# Nanobody mutations against a carrier domain-containing protein

The starting design was a 113-residue nanobody (VHH) that sat against helices and loops of its target, a carrier domain-containing protein from Pseudomonadota, using all three CDRs and part of its framework.

Starting design: EVQLVESGGGVVQPGGSLRLSCVASRIILSLVIVAWYRQTPGNQRDWLATISRSGGTMYADSVKGRFTVSRDNAKNTVYLQMNSLRPEDTALYYCRDLKNGYWGQGTLVTVSS

Target, possibly one domain of the protein: MSARELWLKQALSELLEVDAAQISVTQTFAEQGVDSLIGLRLTRKLEDALGVEVDLEWLFDHPSIHALAQFLDSRFGALDATPSRMDHQRRIDA

Folding the sequences together gives this model.
């Protein structure tokens, strides 16, 4: 599991109030209960972590943690275990 | 003990309707994410619909426009209204608490001419 996937999994765990063990990186956001409200909140957390504007359409075009993580890594570079670019951002609470 | 109990299954002709109920004990369904699945023999469970805590609803393409998920908080019950039923909707139907991972035992729906 990539560092980006882990970050997204933990972010969704917080937003959905669901144990991270229950969150699938391959099932769609829709199946897992990410409605428009939760999707927007995830977008905001990503904007804060990345320091750039994040389009809500990215969640529709890449509708799972796995797909979104691949897109984000291709666009912004892979996240490592100590992400200097994102300083402390792995621990962002909503 | 936490239990999810589905009911409302039965035998119906094509084009008919059924309403399934998912009643919970020892959990409050308005505080969790609830999803409906179905399973045909020899296949994995297929996702059908999800209702979020805020009441947002999402549907698989195969049932969109025919099935509606809803919640009655006073009765601690989630419903699946199934309209325009087809023979391929014949399956065992399950509700699931996605927050805690609990499954119900299922209710059988048979659509036959």
């Amino acid at each position: 599991m990539s560092a980006r996937e882990l970050w997204l999994k933990q972010a969704l765990s917080e937003l959905l109030e669901v144990d991270a063990a229950q969150i699938s990186v391959t099932q769609t956001f829709a199946e897992q209960g990410v409605d428009s409200l939760i999707g927007l909140r995830l977008t905001r957390k990503l904007e804060d972590a990345l320091g750039v504007e994040v389009d809500l359409e990215w969640l529709f075009d890449h509708p799972s943690i796995h797909a979104l993580a691949q897109f984000l890594d291709s666009r912004f570079g892979a996240l490592d275990a100590t992400p200097s670019r994102m300083d402390h951002q792995r621990r962002i609470d909503a | 003990e936490v239990q999810l109990v589905e009911s409302g299954g039965g035998v119906v002709q094509p084009g008919g309707s059924l309403r399934l109920s998912c009643v919970a004990s020892r959990i409050i369904l308005s505080l969790v994410i609830v999803a409906w699945y179905r399973q045909t023999p020899g296949n994995q469970r297929d996702w059908l619909a999800t209702i979020s805590r805020s009441g947002g609803t999402m549907y698989a393409d195969s049932v969109k426009g025919r099935f509606t998920v809803s919640r009655d908080n006073a009765k601690n019950t989630v419903y699946l209204q199934m309209n325009s039923l087809r023979p391929e909707d014949t399956a065992l139907y399950y509700c699931r608490d996605l927050k805690n991972g609990y499954w119900g035992q299922g209710t059988l729906v048979t659509v036959s001419s």

Numbering is sequential along each chain and follows no antibody scheme. In the binder's CDR1, I33 rested on target L16. Framework residues Y37 and W47, with T50 of CDR2, gathered around target E31. Further along CDR2, S52 and S54 hydrogen-bonded to target D35, R53 formed a salt bridge with target E17, and M58 lay across target A30, G33 and D35. In CDR3, L98 met target Q32 and K99 met target V18.

Every structure and effect reported here came from computational prediction, and none was measured. Each variant was made from the best design so far, called the template, and compared with it. All mutations were in the binder.

1. I33P in CDR1 and K99R in CDR3 changed the residues lying against target L16 and V18. With both applied, predicted binding was greatly reduced. The variant could not be placed reliably, so there were no contacts to explain the loss or assign it to either mutation.

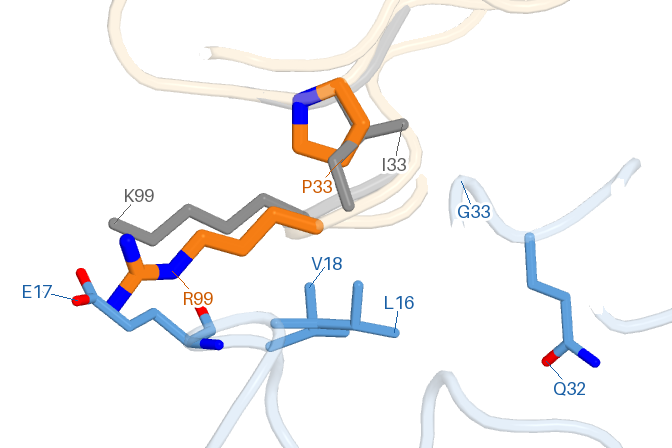
K99R and I33P overlaid on the template pose near target L16, E17 and V18, with old side chains gray, new ones orange and target residues blue. Here and below, any dashes link polar atoms that lie close in one sampled model; the text goes by what most predictions agree on, which may be fewer bonds.

2. L98K and G101Y altered CDR3, where the leucine had leaned on target Q32 and the glycine had grazed target Q22. Modelled binding after the pair was weaker. K98 stayed against Q32 and hydrogen-bonded to it and to the backbone of Q22, while Y101 settled on Q22. The added contacts may not have repaid the cost of taking water from a lysine or replacing a flexible glycine.

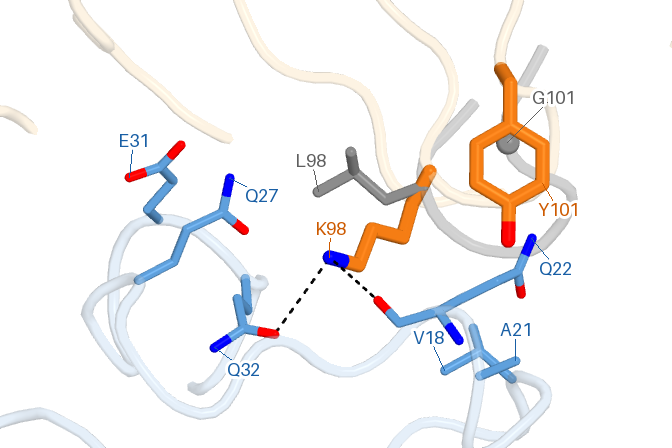
L98K and G101Y beside target Q22, E31 and Q32.

3. M58F put a ring in place of the CDR2 methionine spanning target A30, G33 and D35, and K99R replaced the lysine on target V18. Together they left the nanobody a much weaker binder in the prediction. No dependable pose emerged to show why.

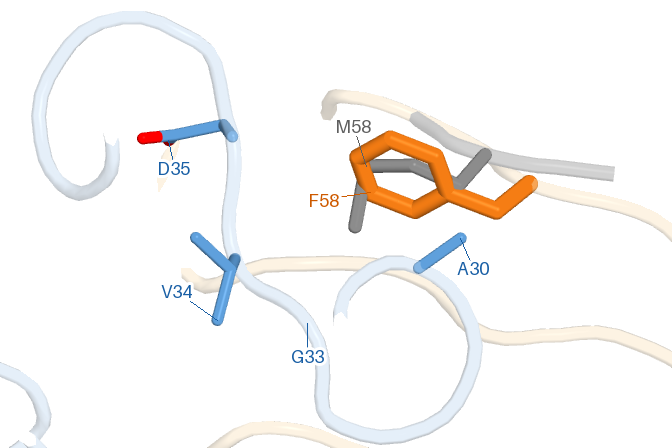
M58F beside target A30, G33, V34 and D35.

4. I33L, L98S and K99L changed the side chains touching target L16, Q32 and V18, respectively. With these in place, the target was predicted to be engaged far worse than by the template. The binder's position was uncertain. Shrinking L98 and removing a positive charge near an acidic surface were both plausible costs, but neither was tested alone.

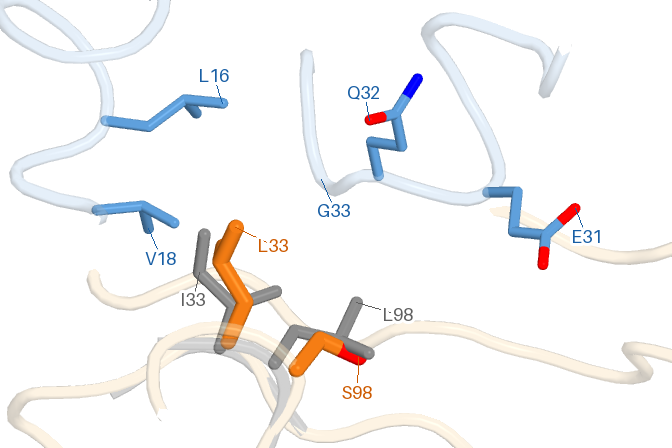
I33L and L98S overlaid on the template pose near target L16, V18 and Q32.

5. I33T made the CDR1 contact with target L16 smaller and more polar, and S54T added a methyl group to a CDR2 serine bonded to target D35. The bottom line was much poorer predicted binding. Without a trustworthy pose, lost nonpolar contact and crowding near D35 remained guesses.

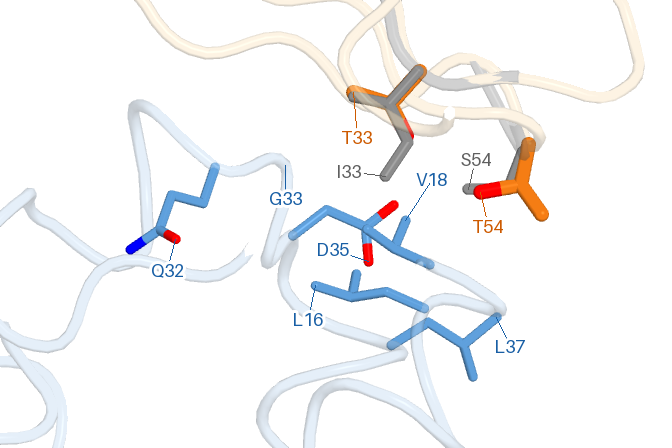
I33T and S54T overlaid on the template pose near target L16 and D35.

6. I33K and L98S exchanged the hydrophobic residues on target L16 and Q32 for a charged one and a small polar one. This variant was dropped, as it was expected to bind far worse. It had no well-defined placement, perhaps because both new side chains gain less from leaving water than the old ones.

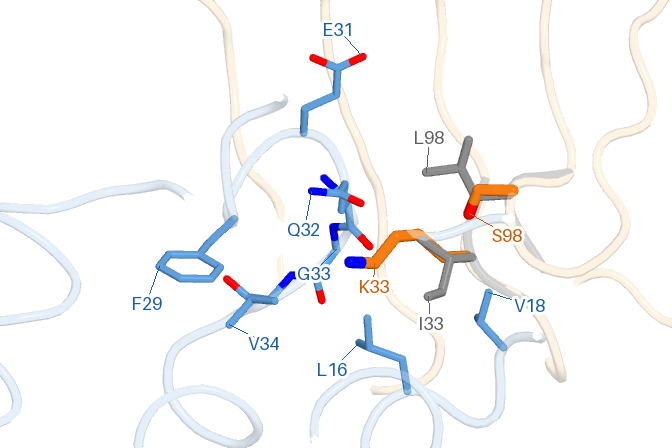
I33K and L98S overlaid on the template pose near target L16, V18 and Q32.

7. I33P replaced the isoleucine on target L16, this time with N100R at a CDR3 position that had only brushed target Q22. With the two applied, predicted binding was enhanced, and the variant became the template. P33 rested on target V18, while R100 lightly touched target D19 and Q22. Binder R96 gained a hydrogen bond to Q22, and binder K99 a backbone-to-backbone bond with D19. The pair may have seated CDR3 better while adding a charge suited to the acidic surroundings. Since I33P had also been in variant 1, its partner mutation evidently mattered.

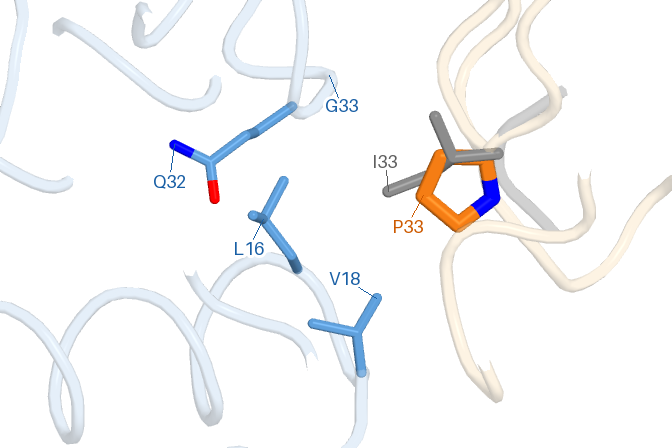
I33P among target L16, V18, Q32 and G33.

8. P33S removed the proline on target V18, and S52T enlarged a CDR2 serine bonded to target D35. Computed binding after these mutations was far weaker. T52 kept the hydrogen bond and pressed against target G33 and D35, but S33 left V18 and only skimmed G33. Losing that nonpolar contact was a likely cause, though the threonine could also have contributed.

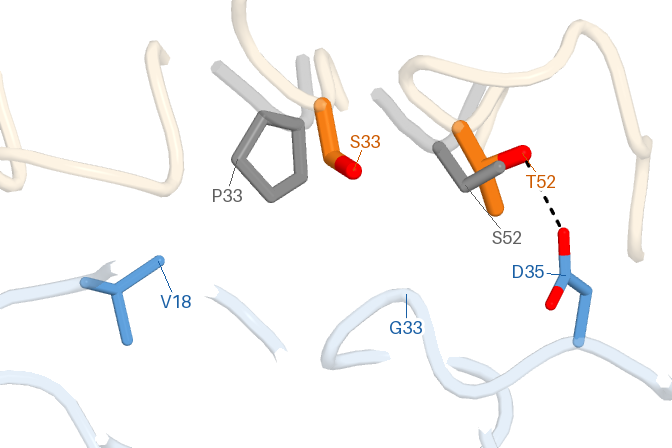
S52T and P33S beside target V18, G33 and D35.

9. R53S replaced the CDR2 arginine paired with target E17, and K99S shortened the CDR3 lysine that lay along target E17 and V18 and bonded through its backbone to D19. The pair left the nanobody a far weaker predicted binder. No reliable complex was obtained. Removing two long, positive side chains beside E17 probably cost both attraction and packing.

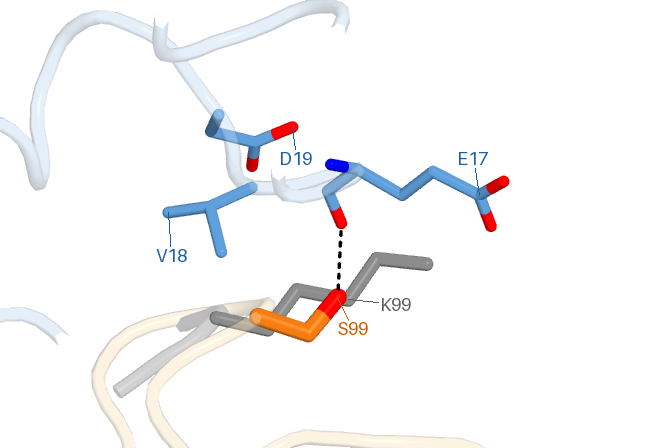
K99S beside target E17, V18 and D19.

10. K99H and R100H put histidines at the CDR3 positions that ran along target E17 to D19 and reached toward Q22. With both in place, modelled engagement of the target was far worse than the template's. The pose was unresolved. Histidine is shorter and mostly uncharged at neutral pH, so it may have been a poor match for this acidic loop.

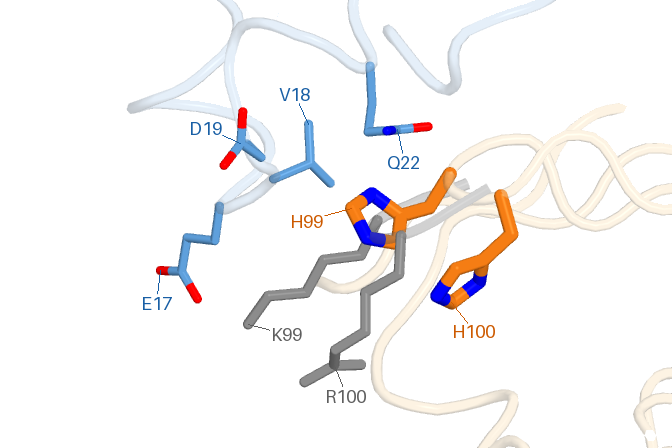
K99H and R100H beside target E17, V18, D19 and Q22.

11. G56A added a methyl group where CDR2 had scarcely reached target D35, and K99R replaced the lysine along target E17 and V18. The net result was improved predicted binding, and both mutations were carried forward. A56 now rested on D35. R99 kept the V18 contact and the backbone bond with target D19, and added a hydrogen bond to the backbone of E17. Binder R53 also packed against E17, while M58 came off D35. Arginine offers the same charge as lysine with more hydrogen-bond donors, which may have helped here. However, K99R had been in two large losses on the starting design, and A56 could equally have supplied the gain.

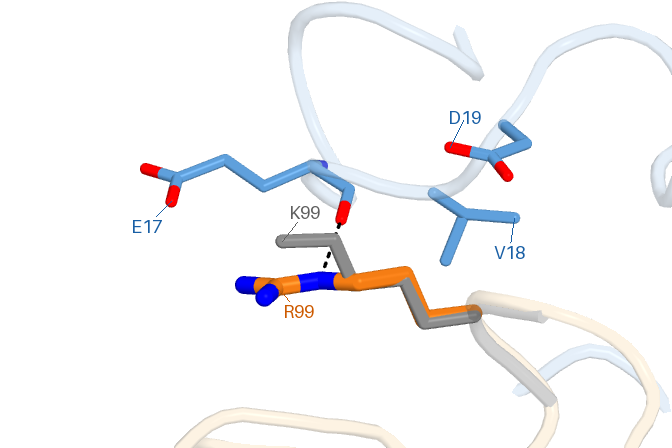
K99R beside target E17, V18 and D19.

12. I28T changed a CDR1 residue with no lasting target contact, and M58F replaced the methionine on target A30 and G33. This variant brought no clear gain or loss in predicted binding, so the template stayed. F58 lay on target A30 and D35, binder S52 met G33, and binder R100 formed a salt bridge with target D19. Packing was lost between binder Y37, W47 and R53 and target E31, A30 and E17, respectively, so the changes may have cancelled out.

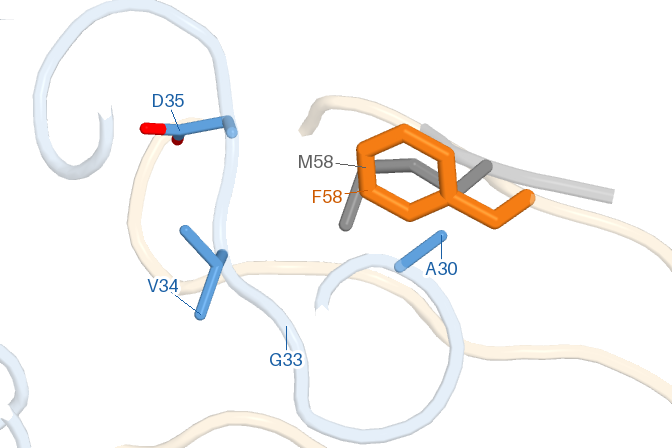
M58F with target A30, G33, V34 and D35.

13. P33N made the residue on target V18 polar, and A56R put a long, charged side chain where alanine had met target D35. With these applied, binding was predicted to fall sharply. No pose could be trusted. Arginine might seem a natural partner for aspartate, but it may have lacked room, or losing the proline may have outweighed any benefit.

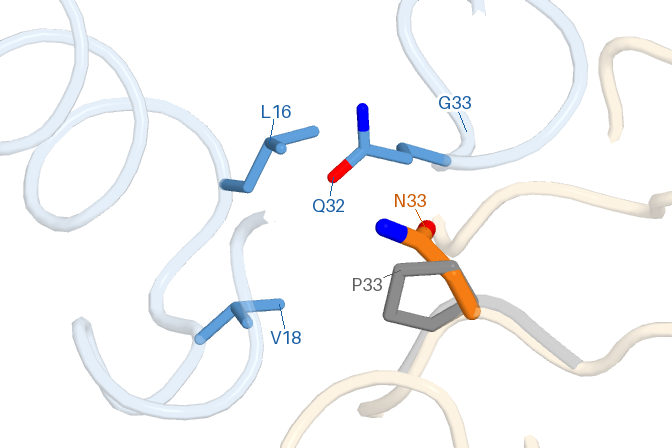
P33N overlaid on the template pose near target L16, V18, Q32 and G33.

14. S52H and R53N changed the CDR2 partners of target D35 and E17, while G101V replaced the CDR3 glycine at the edge of target Q22. Expected binding after all three was much weaker. The binder found no settled position, possibly because its links to two acidic residues were disturbed at once.

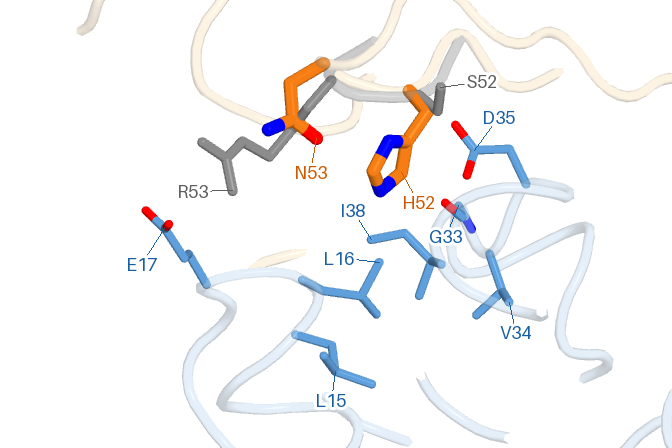
S52H and R53N overlaid on the template pose near target E17, G33 and D35.

15. T50N and S52N swapped hydroxyls for amides at the CDR2 residues bonded to the backbone of target E31 and to target D35. They left the nanobody a much weaker binder as modelled, with no clear pose. Asparagine can also form hydrogen bonds, so the loss suggested that side-chain length and geometry mattered at one or both sites.

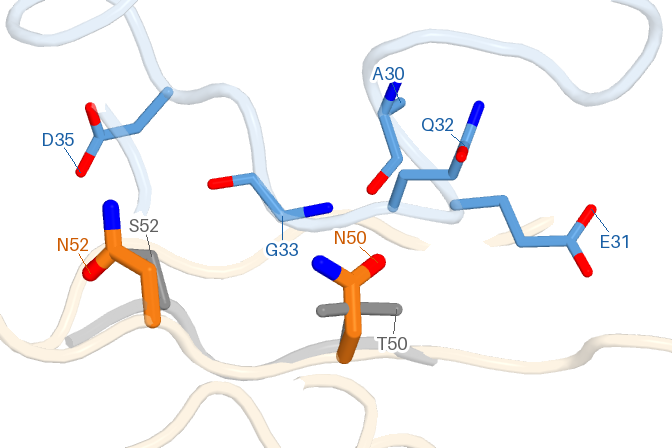
S52N and T50N overlaid on the template pose near target E31, G33 and D35.

16. I28T and V32S made two CDR1 residues polar, neither in steady contact with the target, and M58F again replaced the methionine on target A30 and G33. With the three in place, the target was predicted to be engaged better than by the template, and all were kept. As in variant 12, F58 covered A30 and D35, binder S52 met G33, and binder R100 paired with target D19. Binder Y37 lost its contacts with target E31, and W47 left A30. Only V32S separated this variant from variant 12, so it made the difference in this background. S32 had no steady target contact to explain that, although it may have influenced the shape of CDR1.

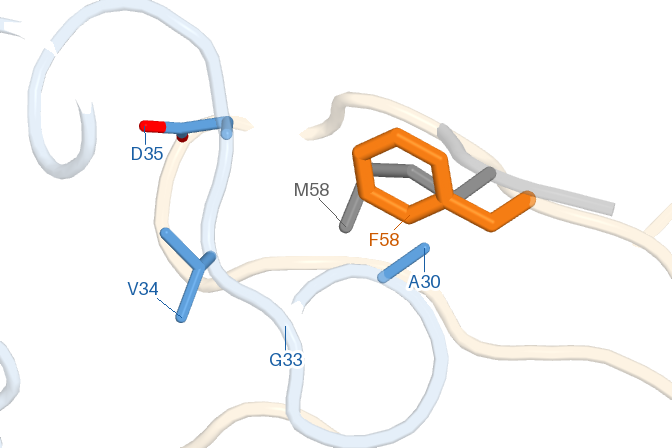
M58F next to target A30, G33, V34 and D35.

17. R100A removed the arginine that had a salt bridge to target D19 and a backbone hydrogen bond to target Q22, and G101P replaced the glycine grazing Q22. The upshot was far poorer computed binding. No credible placement emerged. Alanine could not have kept the salt bridge, and proline may have forced CDR3 out of shape.

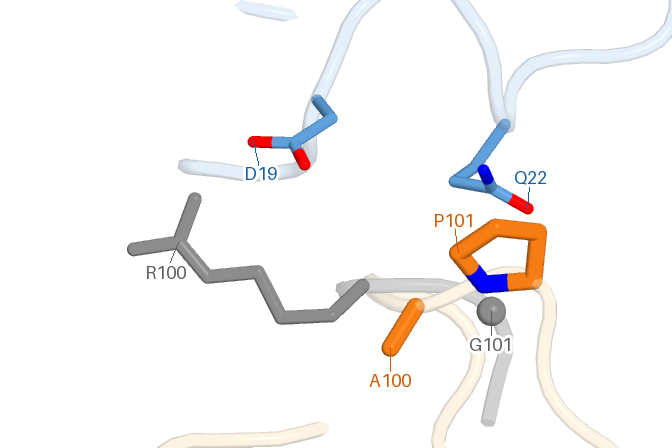
R100A and G101P overlaid on the template pose near target D19 and Q22.

18. L98I moved the branch point of the side chain on target Q32, and R99N shortened the arginine running along target E17, V18 and D19. The variant was discarded, with binding predicted to be far worse. Its contacts could not be read reliably. Losing arginine's reach and charge seemed the larger change, but a cost from isoleucine could not be excluded.

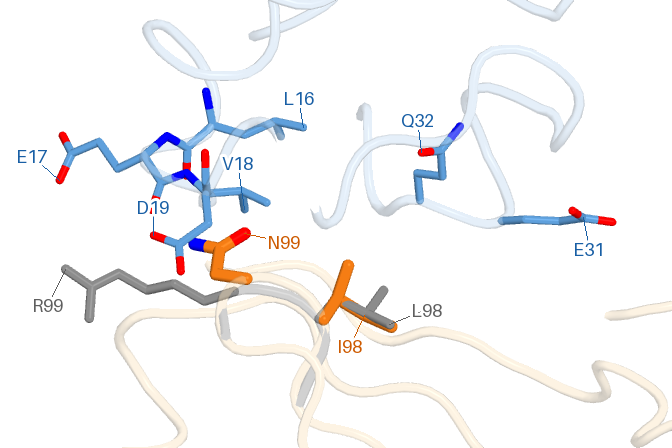
R99N and L98I overlaid on the template pose near target E17, V18, D19 and Q32.

19. L98M, R100L and G101N changed the CDR3 residues facing target Q32, D19 and Q22. With all three applied, modelled binding was greatly reduced. M98 shifted to target E31, L100 made no lasting contact, and N101 hydrogen-bonded to Q22. Binder P33 slid from target V18 to Q32 and G33, and binder Y37 regained its bond to E31. The bonds from binder R96 to Q22 and from R99 to D19 disappeared. The new contacts apparently could not replace CDR3's hold on D19.

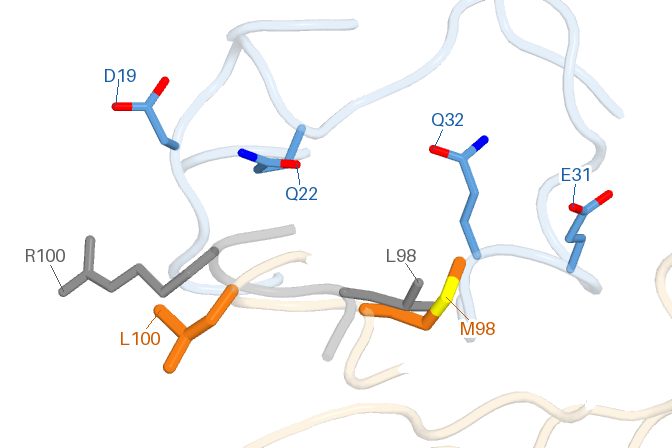
L98M and R100L beside target D19, Q22, E31 and Q32.

The best design overall was variant 16, which carried I28T, V32S, I33P, G56A, M58F, K99R and N100R. It was predicted to bind far better than the starting design, and its interface was modelled with confidence.

Final design: EVQLVESGGGVVQPGGSLRLSCVASRITLSLSPVAWYRQTPGNQRDWLATISRSGATFYADSVKGRFTVSRDNAKNTVYLQMNSLRPEDTALYYCRDLRRGYWGQGTLVTVSS

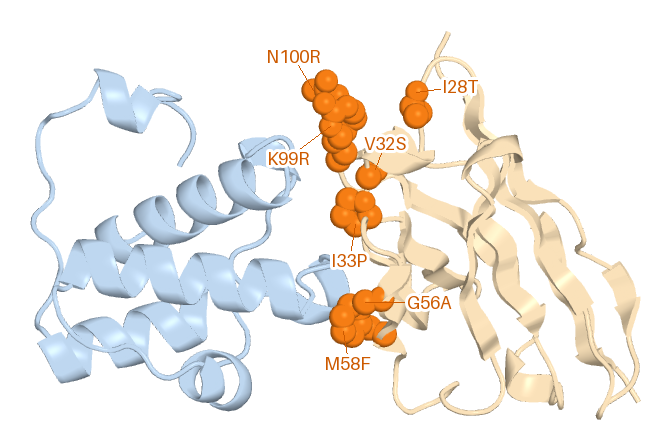
The whole final complex, with the target pale blue, the binder pale orange and side chains that differ from the start as orange spheres.

The predictions favored long, positive side chains facing the target's acidic E17 to D19 loop. Binder R53 paired with E17, R99 lay along E17 and V18 with a backbone bond to D19, and R100 paired with D19, while R96 bonded to nearby Q22. Along target A30 to D35, they favored small hydroxyl residues in CDR2, with T50 at E31 and S52 and S54 at D35. Nonpolar binder residues completed the interface: P33 on target V18, L98 on Q32, W47 on E31, and phenylalanine or methionine at 58 on A30. Serine was preferred to valine at binder position 32 in the one background tested.

The predictions disfavored variants that removed positive charge at binder positions 53, 99 or 100, enlarged the CDR2 hydroxyl residues, put a polar residue at 33, or replaced L98 or G101. These mutations always came in combination, so their individual costs remained uncertain. Extra hydrogen bonds did not ensure better predicted binding, and context mattered, since I33P, M58F and K99R each appeared in a large loss before becoming part of the best design.